# Shaping an antibody interface with a Gcp-like protein

Target, a Gcp-like domain-containing protein from the Microgenomates group: MRLYLDTSDNQKTVVGIDGKRKIYRYESAREQNVLAAISETFKKQKITIADITSVEVVTGPGSFTGLRVGVSIVNALSYALKVSVNGRPAGSLIMPTYGKKPNIQSR

Starting antibody Fv: VH: EVQLVESGGGLVQPGGSLRLSCAASGFKDSVSFVHWVRQAPGKGLEWVAYILTYFDYTYYADSVKGRFTISADTSKNTAYLQMNSLRAEDTAVYYCARHSFFATPDGTPLQYWGQGTLVTVSS VL: DIQMTQSPSSLSASVGDRVTITCRASQSIYSWLAWYQQKPGKAPKLLIYSASNLLSGVPSRFSGSRSGTDFTLTISSLQPEDFATYYCQQHYSNPYTFGQGTKVEIK

Modelled complex:
Amino acid sequence: MRLYLDTSDNQKTVVGIDGKRKIYRYESAREQNVLAAISETFKKQKITIADITSVEVVTGPGSFTGLRVGVSIVNALSYALKVSVNGRPAGSLIMPTYGKKPNIQSR
Amino acid sequence: EVQLVESGGGLVQPGGSLRLSCAASGFKDSVSFVHWVRQAPGKGLEWVAYILTYFDYTYYADSVKGRFTISADTSKNTAYLQMNSLRAEDTAVYYCARHSFFATPDGTPLQYWGQGTLVTVSS
Amino acid sequence: DIQMTQSPSSLSASVGDRVTITCRASQSIYSWLAWYQQKPGKAPKLLIYSASNLLSGVPSRFSGSRSGTDFTLTISSLQPEDFATYYCQQHYSNPYTFGQGTKVEIK
């Protein structure tokens, strides 16, 4: 299954599994909890981390702190599971991208 | 900064049990990849086990599979190695190591090691 | 299991020398190879990940390269503090195996 993650807006987290996406919204950036959003999505879809075979992650532009949290989680998953991220070979770490096009999050 | 402290080593008889702890402080990653690596006196490094914390995704070396259990408590930022049915060949310094994928602004990883805890299995 | 064959097992060199250590994997591990330095009585220290990427804070005199299943650690100008044992480790396939180590002695 393909995991999609967008943490570029620090007041929401978007988690997707095979094109089905869920949006988790927060009242403040402090309340953003990316792991909880992933975990709840997995629970609702009755899957585990072992079912993930590839990852797509938004790298920017957006909230620097939100992007770093999301990218760091995805890098840990890629390292442990040996899965590709954004079409890159497994083991190719992804970084938040500075100076990229404006944030593509929905408003 | 991240600090790792191993504890729980000691002298134990063959067939005995020990539980090692790896306590982290200053670690900011919400999920981490934690290894146990051992080194017998005068020998090279041997990988023992790892855990991807939060998700509890684990693997073990064949030499310890079925006898050792790695676990983590994310609320305490601590990983554990439960060692059962200990044998003389398990005598080693046991190191824990953690990766951080969050620590640097440019996204390059850092790896942190504890100073090791000695396990001696002897009658 | 993937075996990692390191050579040489030991070497002696003078300060300023170029030192090369090789590690061969028994099967393809792509770029999932790390290099460690260990000084007597100390924990190992990661130098290089993904075959060629220096960890933050590692001196630029260290470099790594890959050709197929052959991996090389190079120290371009050996310094007194580089006296240590060096290990390669593959982290492509469980179990994550180490090479037997190369002891570098300073003349």

The site was largely helical, running from L35 to A50 and from R68 to L81, with loop residues K82 and A90 to M95 alongside. Target residues carry no prefix, while H: and L: mark the antibody's heavy and light chains, each numbered sequentially.

All structures and effects were computed: a prediction, not an assay, decided each outcome. Each round altered the template, the best design so far, and was compared with it.

## CDR-H2 and the L35 patch

Round 1 combined H:F55L, H:F101Y and H:D106S and was predicted to be strongly deleterious. H:F55 had lain against hydrophobic L35, I38, F42, I49 and L77, and H:F101 against S72, N75, A76, Y79 and L93, while H:D106 only grazed M95. The variant could not be placed reliably, so disruption of either ring's packing remained a conjecture.

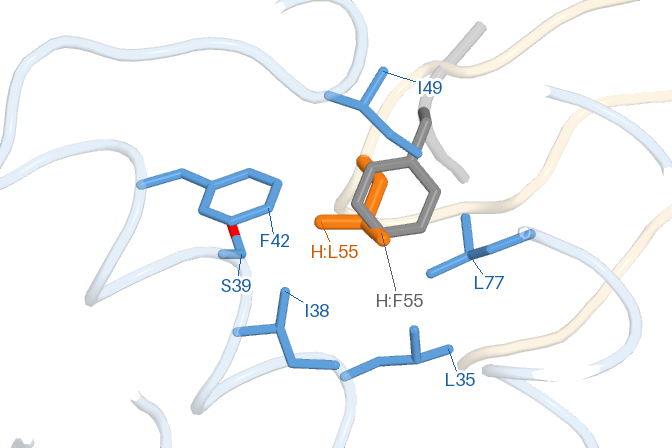
H:F55L beside L35, I38, F42, I49 and L77, with the old side chain gray, the new one orange and target residues blue. Only one of the repeated predictions is pictured each time, with dashes for its possible hydrogen bonds; the text goes by what most predictions agree on, which may be fewer bonds.

In round 2, H:Y54F with L:N94K was predicted to be neutral. Without its hydroxyl, the CDR-H2 ring still touched L35 and S39 but lost a hydrogen bond to the L35 backbone. L:K94 gained one to the A80 backbone, perhaps compensating. The template stood.

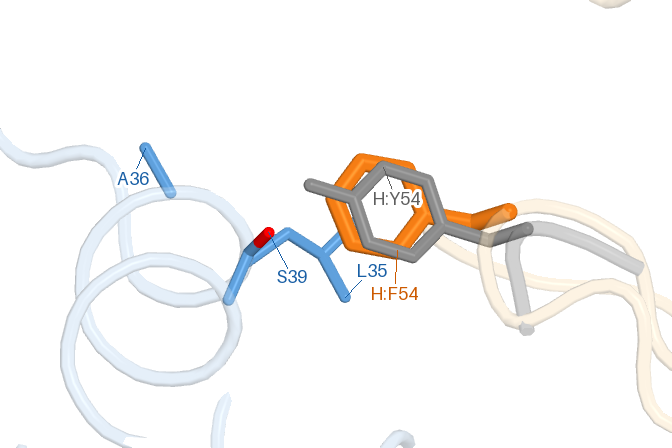
H:Y54F near L35, A36 and S39.

Round 3 paired H:Y54F with H:T108F, again with a neutral prediction. The bond to L35 disappeared as before. H:F108 reached N75, A76 and Y79 from a previously idle CDR-H3 position, but H:F101 lost N75 and H:H99 lost Y79, suggesting that packing was merely redistributed.

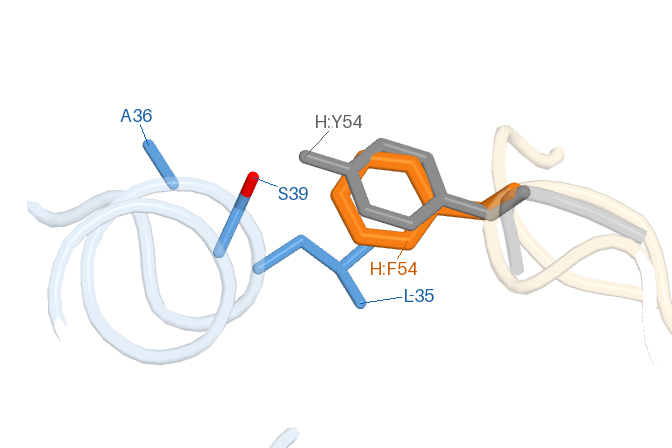
H:Y54F alongside L35, A36 and S39.

For H:F55L with L:Y96W, round 4 predicted a strongly deleterious effect. L:Y96 had hydrogen-bonded to K82, and tryptophan lacks its hydroxyl. No dependable pose emerged. Sharing H:F55L with round 1 cast suspicion on the smaller leucine, though it was never tested alone.

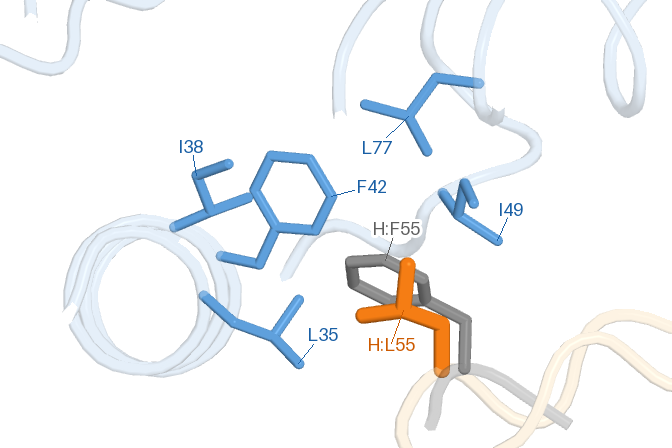
H:F55L among L35, I38, F42, I49 and L77.

## Around Y79 and L93

Round 5 introduced H:S30L, H:H99V and L:H91S, together predicted to be beneficial, and all three entered the template. In CDR-H1, leucine offered L35 a more hydrophobic partner than serine. Both histidines had touched Y79 and neither replacement did, although L:S91 kept its backbone hydrogen bond to K82. H:Y54 gained a hydrogen bond to S39. Better packing or relief of crowding near Y79 could explain the gain.

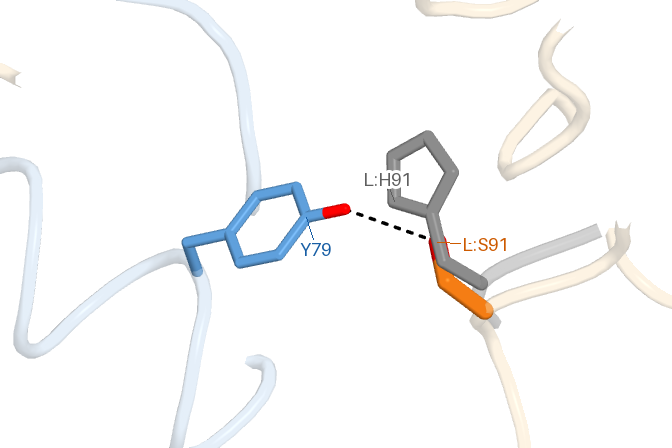
L:H91S next to Y79.

The prediction for round 6, H:G107T with H:T108F, was neutral. Both original residues had brushed L93. H:T107 made no lasting contact, while H:F108 settled against L93 and M95. This extra hydrophobic contact brought no evident advantage, and neither substitution was kept.

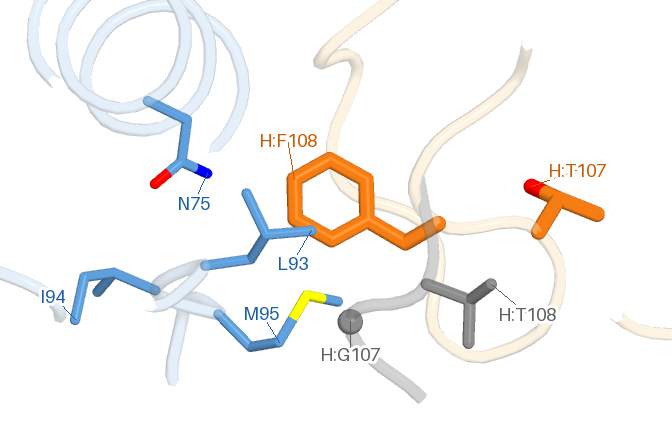
H:G107T and H:T108F near N75, L93, I94 and M95.

Round 7 applied H:Y54F and H:T108F to the current template, where the pair was predicted to be deleterious. H:F54 could not hydrogen-bond to S39. The pose shifted, with H:F108 meeting N75, A76, Y79 and L93 and H:F101 losing N75 and Y79. Because the same pair had been neutral in round 3, its cost evidently depended on the background, possibly on the newly acquired S39 bond.

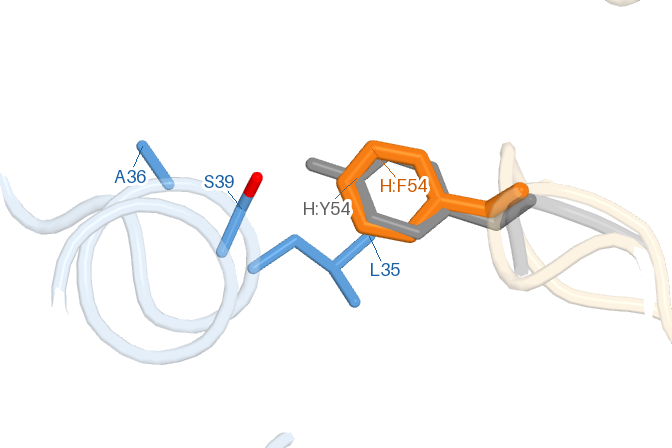
H:Y54F facing L35, A36 and S39.

H:F33V and H:G107T, in round 8, were predicted to be beneficial and were carried forward. The smaller CDR-H1 side chain kept Y79 but released A80, and H:T107 now rested on M95. H:H35 gained packing and a hydrogen bond with Y79, and H:Y50 bonded to the A80 backbone. Removing the ring may have let these neighbors approach, but neither substitution was isolated.

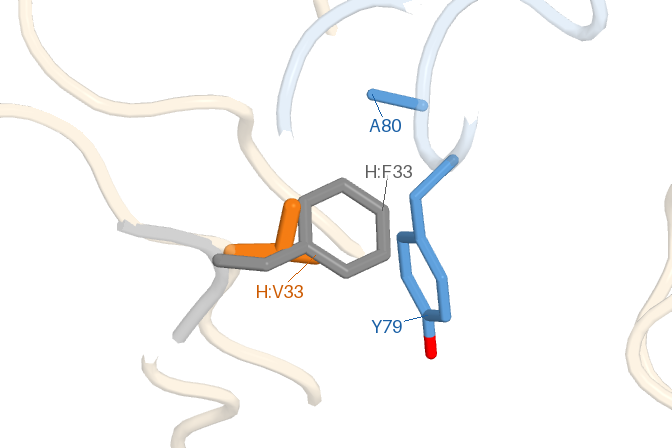
H:F33V beside Y79 and A80.

## The helical face and its edges

Round 9 tested H:F55Y with L:W32K, a combination predicted to be neutral. H:Y55 held I49 and L77 but lost L35 and I38. L:K32 only skimmed A90 and G91, where tryptophan had packed. New CDR-H3 contacts with F64, Y79 and Y98 may have offset these losses. Set against the leucine variants, this suggested that position H:55 preferred an aromatic ring.

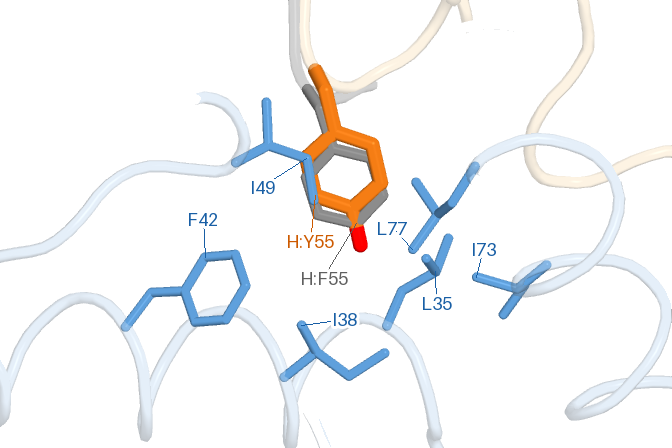
H:F55Y amid L35, I38, F42, I49 and L77.

A neutral prediction also followed H:V31I and H:T104Y in round 10. Isoleucine kept L35 and exchanged A76 for I73, while H:L30 lost L35. H:Y104, replacing a threonine that scarcely met R68, bonded to it through the backbone and lay against Y98. The gains and losses apparently balanced.

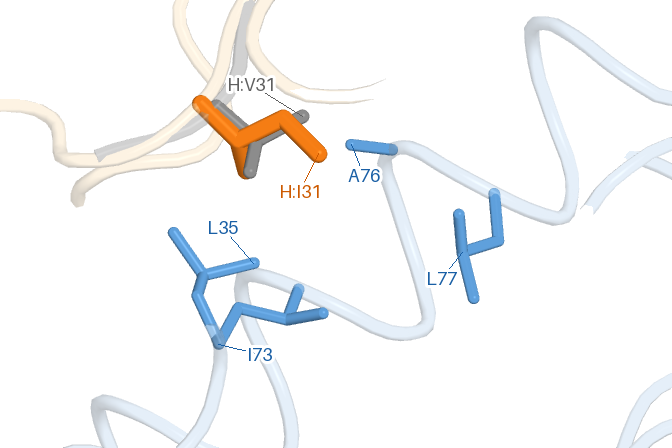
H:V31I near L35, I73, A76 and L77.

In round 11, H:F102T, H:A103G and L:Y96S were jointly predicted to be neutral. H:F102's packing on R68 dwindled to a light touch, and H:G103, like alanine, made only marginal contacts. L:S96 gave up tyrosine's packing and hydrogen bonds with Y79 and K82. Other residues picked up Y79, A80 and K82, which only partly explained the tolerance. The template was retained.

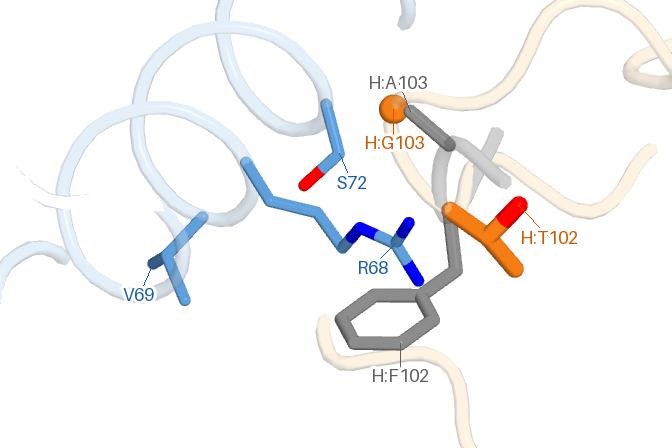
H:F102T and H:A103G opposite R68, V69 and S72.

Round 12 brought H:V31K and H:F102W, predicted to be strongly deleterious. Lysine touched I73 but abandoned valine's partners, L35 and A76, while tryptophan kept R68 and added V69. H:L30 lost L35, H:L52 lost A76, and H:Y54 lost its S39 bond. Since isoleucine had been tolerated at H:31, placing a charge among hydrophobic residues was a plausible cause, though tryptophan's bulk could have contributed.

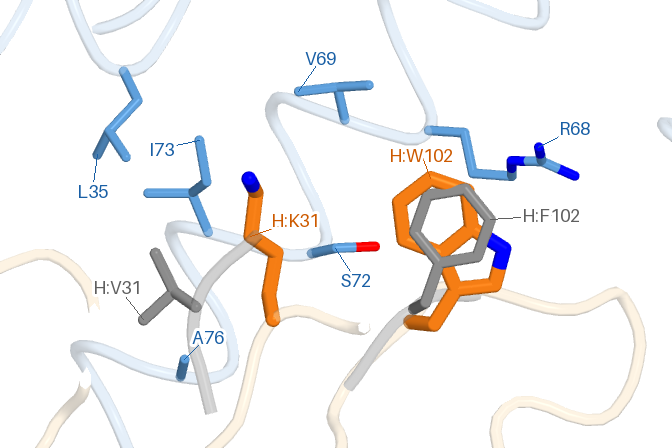
H:V31K and H:F102W with L35, R68, V69, I73 and A76.

## CDR-H3 and the contacts around A80

For round 13, H:P109I with L:P95A, the predicted effect was beneficial, and both joined the template. Isoleucine preserved proline's contact with L93, while neither residue at L:95 engaged the target consistently. H:T108 gained L93 and M95, and H:V99 gained Y79. Replacing a rigid proline may have let CDR-H3 settle more closely, although an indirect light-chain effect was also possible.

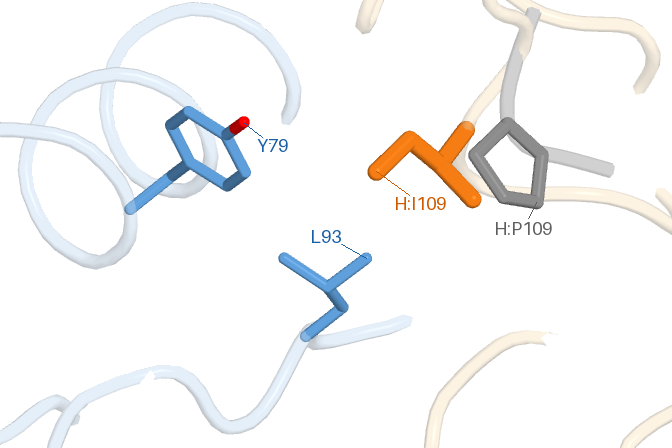
H:P109I beside Y79 and L93.

Round 14 combined H:Y50K, H:Y54K and H:T104N, with a strongly deleterious prediction. H:K50 lost the packing and backbone bond at A80, and H:K54 lost all steady contact with L35 and S39. H:N104 relinquished a faint touch on R68. The pose moved, and CDR-H3 shed contacts with R68, S72 and M95. Flexible, charged lysines probably could not replace rings that both packed and hydrogen-bonded.

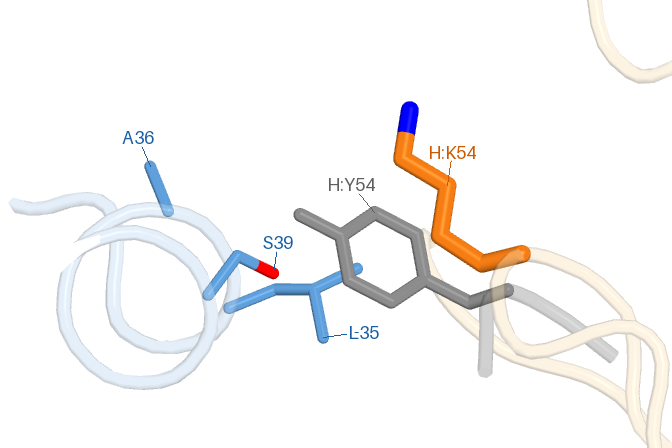
H:Y54K near L35, A36 and S39.

H:F101V with L:Y92D was predicted to be strongly deleterious in round 15. H:F101 had bridged the S72 to Y79 helix and L93, whereas L:Y92 had only brushed K82. Valine was probably too short to span that surface, but the modelled complex was too uncertain to show this or to clear the aspartate.

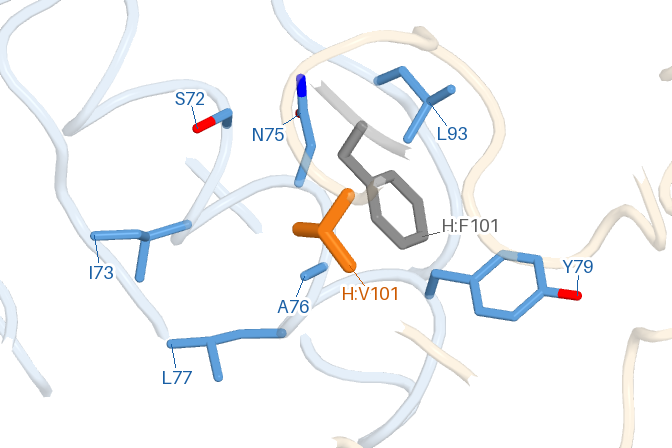
H:F101V laid onto the template's pose, near S72, N75, A76, Y79 and L93.

Round 16 made H:Y57D and L:S93Q, and the prediction was strongly deleterious. H:Y57 had covered I49, A50 and L81, a nonpolar patch that the short, charged aspartate hardly reached and probably suited poorly. L:Q93 lost serine's slight contact with K82. Light-chain hydrogen bonds to the Y79 and A80 backbones also disappeared.

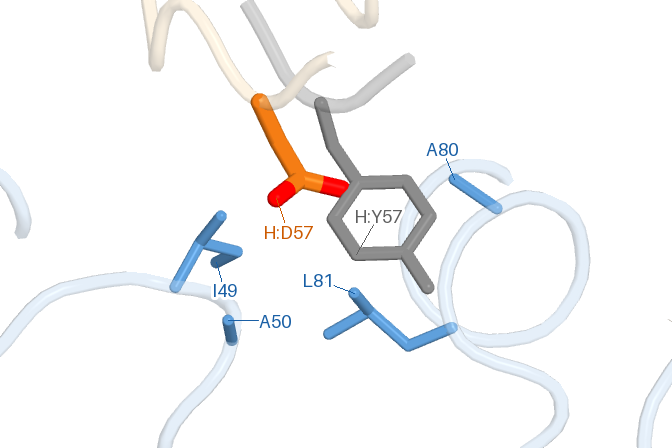
H:Y57D beside I49, A50, A80 and L81.

In round 17, H:L52T, H:Y54T and L:N94D were predicted to be strongly deleterious. H:L52 had packed against A76 and A80, and H:Y54 had bonded to L35 and S39. L:N94 had bonded to the A80 backbone, and aspartate lacks its side-chain hydrogen-bond donor. Any of these changes could have mattered, and no credible pose was available to distinguish them.

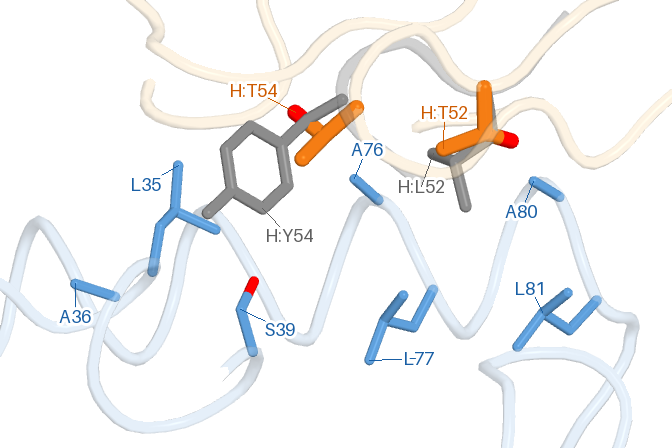
H:L52T and H:Y54T laid onto the template's pose, near L35, S39, A76 and A80.

## What the predictions favor

The best design came from round 13 and carried H:S30L, H:F33V, H:H99V, H:G107T, H:P109I, L:H91S and L:P95A. Its interface was confidently modelled and predicted to be far better than the starting one.

Final sequence: VH: EVQLVESGGGLVQPGGSLRLSCAASGFKDLVSVVHWVRQAPGKGLEWVAYILTYFDYTYYADSVKGRFTISADTSKNTAYLQMNSLRAEDTAVYYCARVSFFATPDTTILQYWGQGTLVTVSS VL: DIQMTQSPSSLSASVGDRVTITCRASQSIYSWLAWYQQKPGKAPKLLIYSASNLLSGVPSRFSGSRSGTDFTLTISSLQPEDFATYYCQQSYSNAYTFGQGTKVEIK

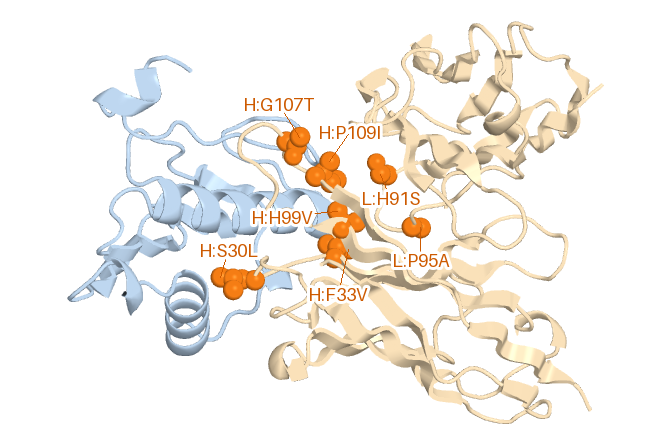
The final complex, with the target pale blue, the binder pale orange and side chains that differ from the start as orange spheres.

Substitutions always came in groups, so individual preferences remain inferences. The predictions favor aromatic rings at H:55 against L35, I38, I49 and L77, at H:57 against I49, A50 and L81, and at H:101 between the helix and L93. They favor tyrosines at H:50 and H:54 for packing and hydrogen bonds with A80, L35 and S39.

Aliphatic residues at H:30, H:31, H:52 and H:109 suit the nonpolar surfaces of L35, A76, A80 and L93. Around Y79, smaller residues at H:33, H:99 and L:91 appear preferable, leaving room for H:H35 to hydrogen-bond.

Extra bulk at H:104 or H:108 offered no predicted benefit. The changes to avoid are shrinking the rings at H:55 and H:101 and placing charges at H:31, H:50, H:54 or H:57, where the target presents mostly hydrophobic surface.